# Mutations at a nanobody interface with a restriction endonuclease-like protein

The target is a restriction endonuclease type II-like domain-containing protein from Micromonosporaceae.

Target sequence, possibly a single domain: MTDFQRAVHRRLTAAGLRAVPQFRIGNFKVDFMIATPDGRRLAVECDGDSYHGAEAFAHDLRRQAILERVGNCVFVRLRASVFHRDPDAAMRPVWERAEELGLIVTSRADT

Starting nanobody, numbered sequentially along the chain: QVQLQESGGGLVQPGGSLRLSCAASGTTVSNWLMGWYRQAPGKERELVASIWSKGRTNYAESVEGRFTISRDNVKNTLYLQMNSLKPEDTAMYYCRDMIKESWGQGTQVTVSS

All complexes described here are computed models, and all binding outcomes are predictions drawn from them, not measurements.

## p.Ser53Arg and p.Glu101Asp

Together, p.Ser53Arg in CDR2 and p.Glu101Asp in CDR3 are predicted to stabilize the complex greatly. Ser53 hydrogen-bonds to target Glu99, and Arg53 does so through its backbone. The shorter Asp101 still rests against target Ala14 but gives up the salt bridge to target Arg10, while binder Arg96 gains packing against the same alanine. These contacts do not readily explain so large a gain, and neither mutation can be credited alone. The variant becomes the incumbent, the design on which further mutations are made.

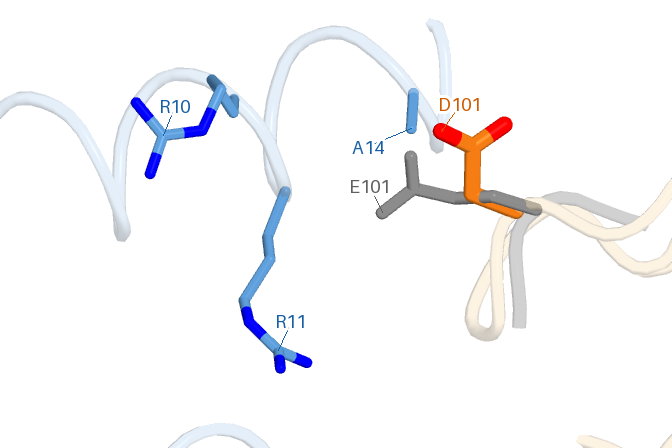
The p.Glu101Asp site, with the old side chain in gray, the new one in orange, and target Arg10, Arg11 and Ala14 in blue. Throughout, dashed lines are the polar contacts of just the one model drawn; some don't hold up in repeat predictions, and the text doesn't count them.

## p.Ile99Leu and p.Asp101Leu

The CDR3 pair p.Ile99Leu and p.Asp101Leu is predicted to be strongly deleterious. In the incumbent, Ile99 lies against target Trp95 and Asp101 against target Ala14, whereas the variant cannot be placed reliably on the target. Altered branching or the lost charge may be responsible, and the incumbent stays.

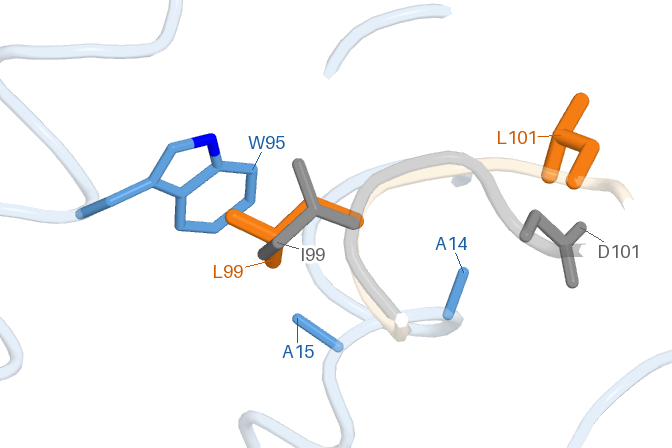
Mutations p.Ile99Leu and p.Asp101Leu with target Ala14, Ala15 and Trp95.

## p.Trp52His, p.Lys54Arg and p.Arg96Val

Combining p.Trp52His and p.Lys54Arg in CDR2 with p.Arg96Val in CDR3 is expected to hurt badly. Before mutation, Trp52 covers target Ala98 and Glu99, Lys54 contacts that same glutamate, and Arg96 hydrogen-bonds to the backbone of target Ala14. Histidine offers less surface than tryptophan, and valine has no side-chain donor. Either could matter, but the variant yields no dependable binding mode to inspect and is dropped.

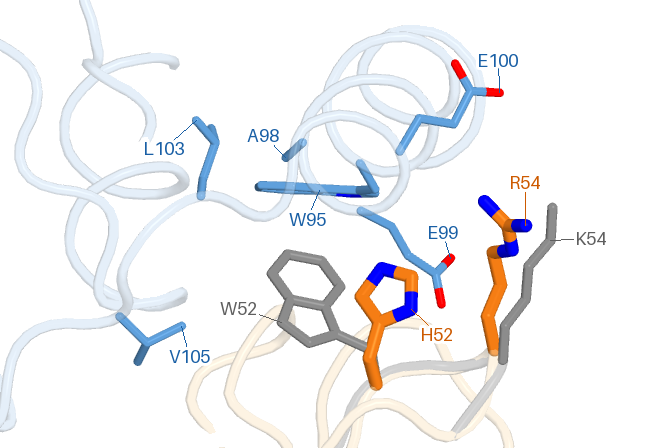
Mutations p.Trp52His and p.Lys54Arg, superimposed on the incumbent's pose, near target Trp95, Ala98, Glu99 and Val105.

## p.Asn58Asp and p.Asp101Ser

The variant carrying p.Asn58Asp in CDR2 and p.Asp101Ser in CDR3 is predicted to destabilize the complex. Position 58 loses its glancing contact with target Val105, and Ser101 only grazes target Ala14. Although binder Arg56 gains a hydrogen bond to the backbone of target Gly102, binder Tyr37 leaves target Ala109, and the backbone bonds from binder Leu47 and Arg53 to target Ser107 and Glu99 disappear. The cost may lie in these scattered losses, and neither mutation is kept.

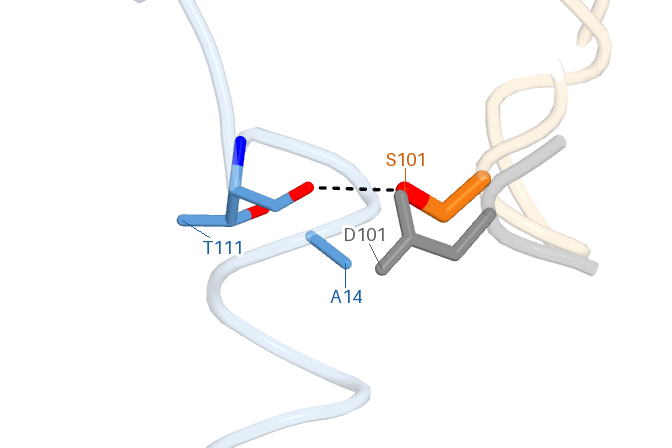
The p.Asp101Ser site beside target Ala14 and Thr111.

## p.Asp101Thr

On its own, p.Asp101Thr is predicted to be harmful. Threonine packs against target Ala14 as aspartate does, but binder Arg96 stops doing so. One possible reading is that the carboxylate helps position that arginine, which a neutral side chain would do less well. Asp101 remains.

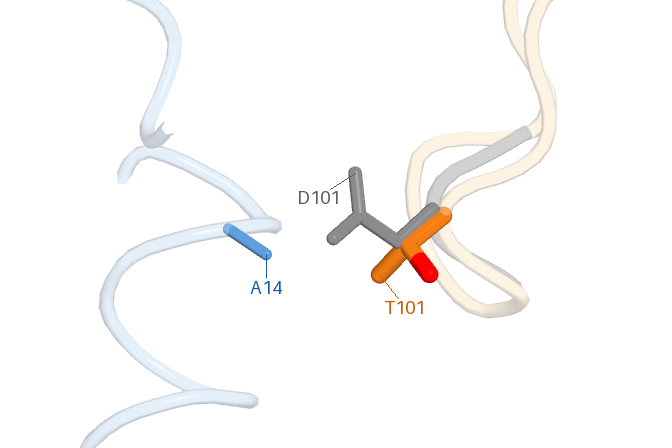
The p.Asp101Thr site with target Ala14.

## p.Arg53Asn, p.Gly55Glu and p.Ile99Gln

A large destabilization is predicted for p.Arg53Asn and p.Gly55Glu in CDR2 together with p.Ile99Gln in CDR3. No trustworthy complex emerges, so only the old contacts offer clues. Positions 53 and 55 both adjoin target Glu99, where removing a positive charge and adding a negative one could cause repulsion. Glutamine also brings a polar amide to a nonpolar contact with target Trp95. The incumbent stands.

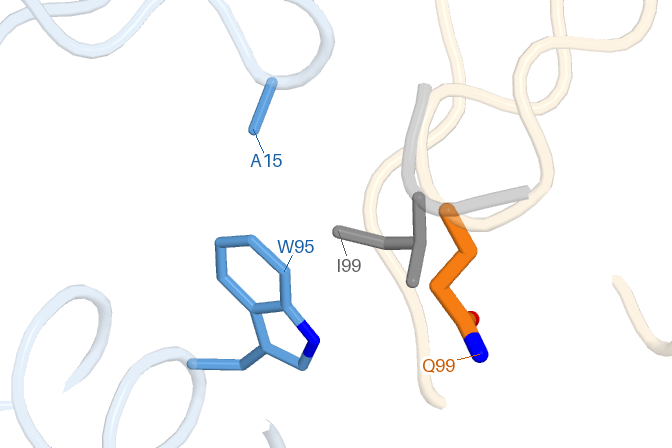
Mutation p.Ile99Gln, overlaid on the incumbent's pose, with target Ala15 and Trp95.

## p.Arg96Tyr

The CDR3 mutation p.Arg96Tyr is expected to hurt. Arginine packs against target Ala14 and bonds to its backbone, while tyrosine hydrogen-bonds to target Arg108 instead. Binder Leu33 gains contact with target Val105, but binder Tyr37 loses target Ala109, and binder Leu47 trades its backbone-to-backbone bond with target Ser107 for a different hydrogen bond to that residue. The new link to a target loop appears to be a poor substitute for the hold on the helix, and Arg96 is retained.

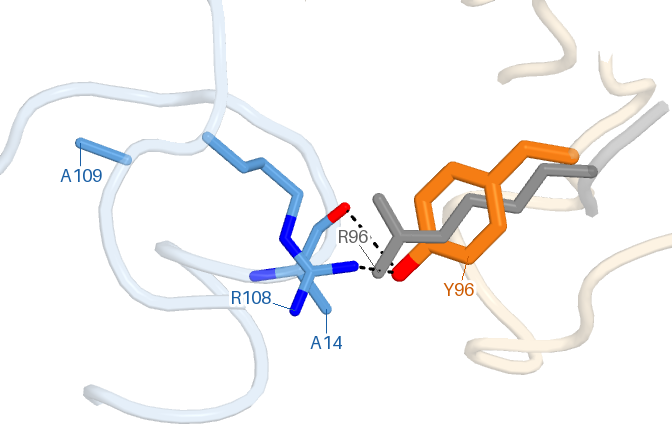
The p.Arg96Tyr site among target Ala14, Arg108 and Ala109.

## p.Arg56Pro and p.Lys100Arg

Pairing p.Arg56Pro in CDR2 with p.Lys100Arg in CDR3 is predicted to be deleterious. Arg56 brushes target Glu99, Gly102 and Leu103, of which proline reaches only Glu99. Arg100 turns a marginal contact with target Asp88 into a salt bridge, and binder Leu33 gains packing against target Val105. The contacts alone therefore do not explain the result, although proline may constrain CDR2 unfavorably. Both mutations are set aside.

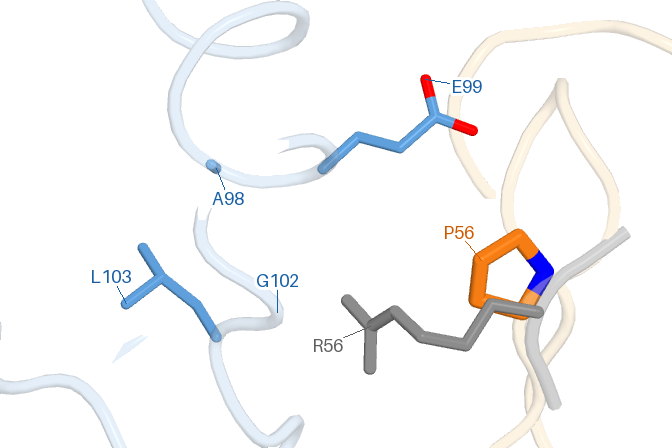
The p.Arg56Pro site with target Ala98, Glu99, Gly102 and Leu103.

## p.Ser50Thr, p.Arg56Tyr and p.Asp101Glu

The set of p.Ser50Thr and p.Arg56Tyr in CDR2 and p.Asp101Glu in CDR3 is predicted to be very harmful. In the incumbent, Ser50 and Arg56 lightly touch the target between Glu99 and Val105, and Asp101 meets target Ala14. Added branching, a rigid ring or a longer acid might fit poorly, but the variant's placement is too uncertain to tell which. It is not carried forward.

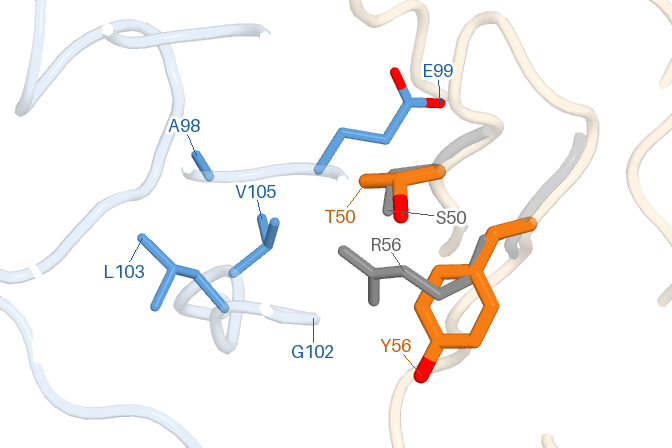
Mutations p.Arg56Tyr and p.Ser50Thr, laid onto the incumbent's pose, near target Glu99, Gly102, Leu103 and Val105.

## p.Met98Asn

The CDR3 mutation p.Met98Asn is expected to help. Methionine simply packs against target Ala15, whereas asparagine keeps that contact and adds a hydrogen bond to the alanine's backbone. An amide plausibly suits this spot because backbone groups at the end of a helix often lack partners. Binder Leu33 and Trp52 also gain packing against target Val105 and Leu17, respectively, though binder Arg96 loses its packing against target Ala14. This variant becomes the incumbent.

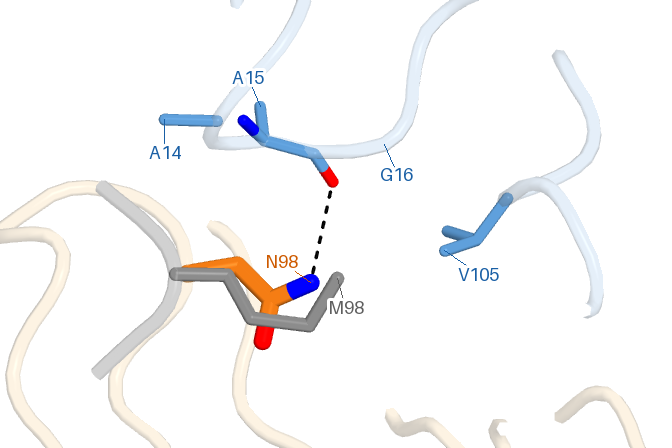
The p.Met98Asn site with target Ala14, Ala15, Gly16 and Val105.

## p.Arg53Val

In CDR2, p.Arg53Val is predicted to destabilize the complex. The backbone hydrogen bond from position 53 to target Glu99 gives way to a faint contact. The backbones of binder Gly55 and Arg56 now bond to that glutamate, and binder Trp52 gains contact with target Trp95, apparently without making up the difference. A long, positive side chain may suit this acidic neighborhood better, and Arg53 stays.

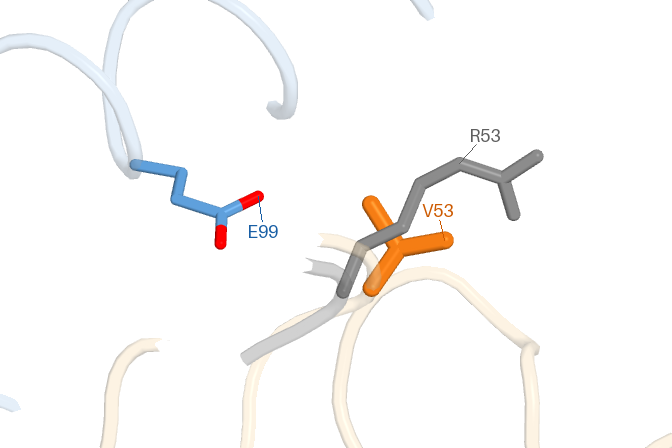
The p.Arg53Val site next to target Glu99.

## p.Asn98Ser

A harmful effect is predicted for p.Asn98Ser. Serine only skims target Ala14 and Ala15, without asparagine's hydrogen bond or packing, and binder Trp52 loses its packing against target Leu17 and Val105. Polarity alone seems insufficient when the side chain is this short. The incumbent keeps Asn98.

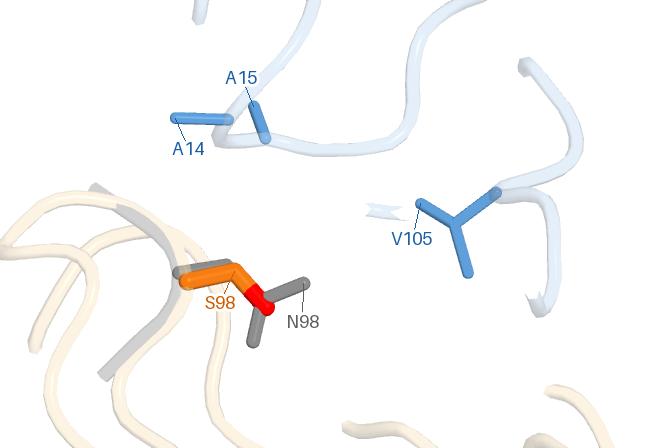
The p.Asn98Ser site with target Ala14, Ala15 and Val105.

## p.Leu33Ile, p.Asn98Met and p.Ile99Ala

Combining p.Leu33Ile in CDR1 with p.Asn98Met and p.Ile99Ala in CDR3 is predicted to be beneficial. Ile33 keeps leucine's contact with target Ala15 but not with target Val105. The restored Met98 packs against target Ala15 and now bonds to it backbone to backbone. Ala99 still meets target Trp95 and adds a hydrogen bond from its own backbone to target Arg11. Binder Arg96 and Lys100 also settle against target Ala14 and Asp88, respectively.

A smaller residue at 99 may let the CDR3 main chain approach more closely, although no mutation is tested alone in this setting. All three pass into the new incumbent.

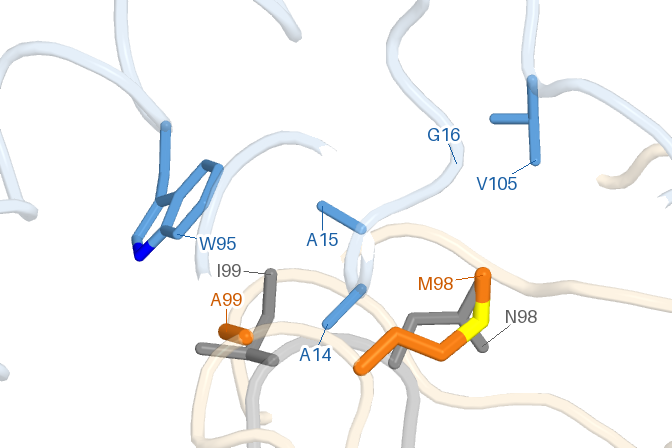
Mutations p.Asn98Met and p.Ile99Ala with target Ala14, Ala15, Gly16, Trp95 and Val105.

## p.Arg53Thr

The CDR2 mutation p.Arg53Thr is predicted to be severely deleterious. In this incumbent, Arg53 makes both a backbone hydrogen bond and a salt bridge with target Glu99, and threonine preserves only the former. Binder Trp32 also loses packing against target Arg92 and Glu96, and binder Arg56 loses a bond to the backbone of target Leu103. The charge pair may thus steady the surrounding interface. Arg53 is kept.

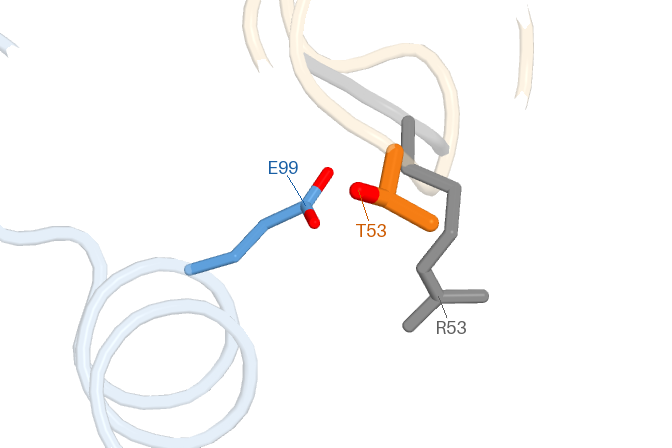
The p.Arg53Thr site beside target Glu99.

## p.Met98Phe

In CDR3, p.Met98Phe is expected to hurt greatly. Met98 sits close against target Ala15, with their backbones bonded, while the variant finds no convincing docked arrangement. A rigid ring may be too bulky where a flexible chain fits. The incumbent is unchanged.

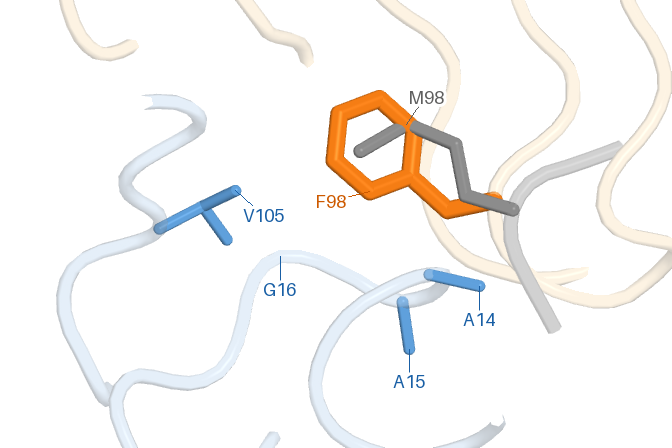
The p.Met98Phe site with target Ala14, Ala15, Gly16 and Val105.

## p.Gly55Ile, p.Arg56Lys and p.Met98Val

Jointly, p.Gly55Ile and p.Arg56Lys in CDR2 and p.Met98Val in CDR3 are predicted to destabilize the complex sharply. In the incumbent, Gly55 grazes target Glu99, Arg56 lies against target Gly102 and bonds to the backbone of target Leu103, and Met98 holds target Ala15. Branched residues could distort either loop, and lysine lacks arginine's broad hydrogen-bonding group. Without a reliable model these remain conjectures, and the variant is discarded.

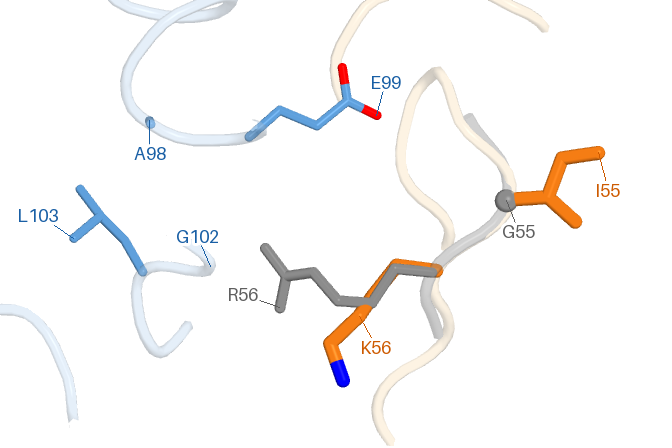
Mutations p.Arg56Lys and p.Gly55Ile, superimposed on the incumbent's pose, with target Ala98, Glu99, Gly102 and Leu103.

## The resulting design

The best design overall carries p.Leu33Ile, p.Ser53Arg, p.Ile99Ala and p.Glu101Asp. Its interface is modeled with confidence, and the combination is predicted to be highly beneficial relative to the starting nanobody.

Final sequence: QVQLQESGGGLVQPGGSLRLSCAASGTTVSNWIMGWYRQAPGKERELVASIWRKGRTNYAESVEGRFTISRDNVKNTLYLQMNSLKPEDTAMYYCRDMAKDSWGQGTQVTVSS

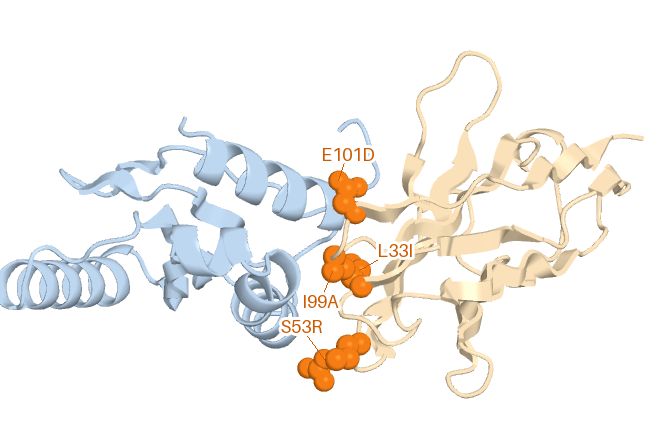
The whole final complex, with the target in pale blue, the binder in pale orange, and side chains that differ from the start as orange spheres.

## What the predictions favor

Around target Glu99, the predictions favor arginine at binder position 53, where valine and threonine each fall short. In the favored model, the broad rings of binder Trp32 and Trp52 cover the target helix from Arg92 to Glu99, Lys54 adds to the hold on the glutamate, and Arg56 reaches the following loop. Framework Tyr37 and Leu47 engage target Ala109 and Ser107.

Around target Ala14 and Ala15, they favor close packing combined with hydrogen bonds to the target backbone. On the binder, arginine is preferred to tyrosine at 96, and aspartate to threonine at 101. Position 98 appears to need an unbranched start to its side chain and moderate reach: asparagine is preferred alongside Leu33 and Ile99, but methionine with Ile33 and the small Ala99 does better still as a set.

The predictions argue against serine or phenylalanine at binder position 98 and against removing the charges at 53, 96 or 101. Replacing binder Gly55 or Arg56 also fares poorly, though only in combinations that leave the cause open. An added salt bridge or hydrogen bond is not enough to make a variant favorable, so each is best judged alongside the contacts lost elsewhere.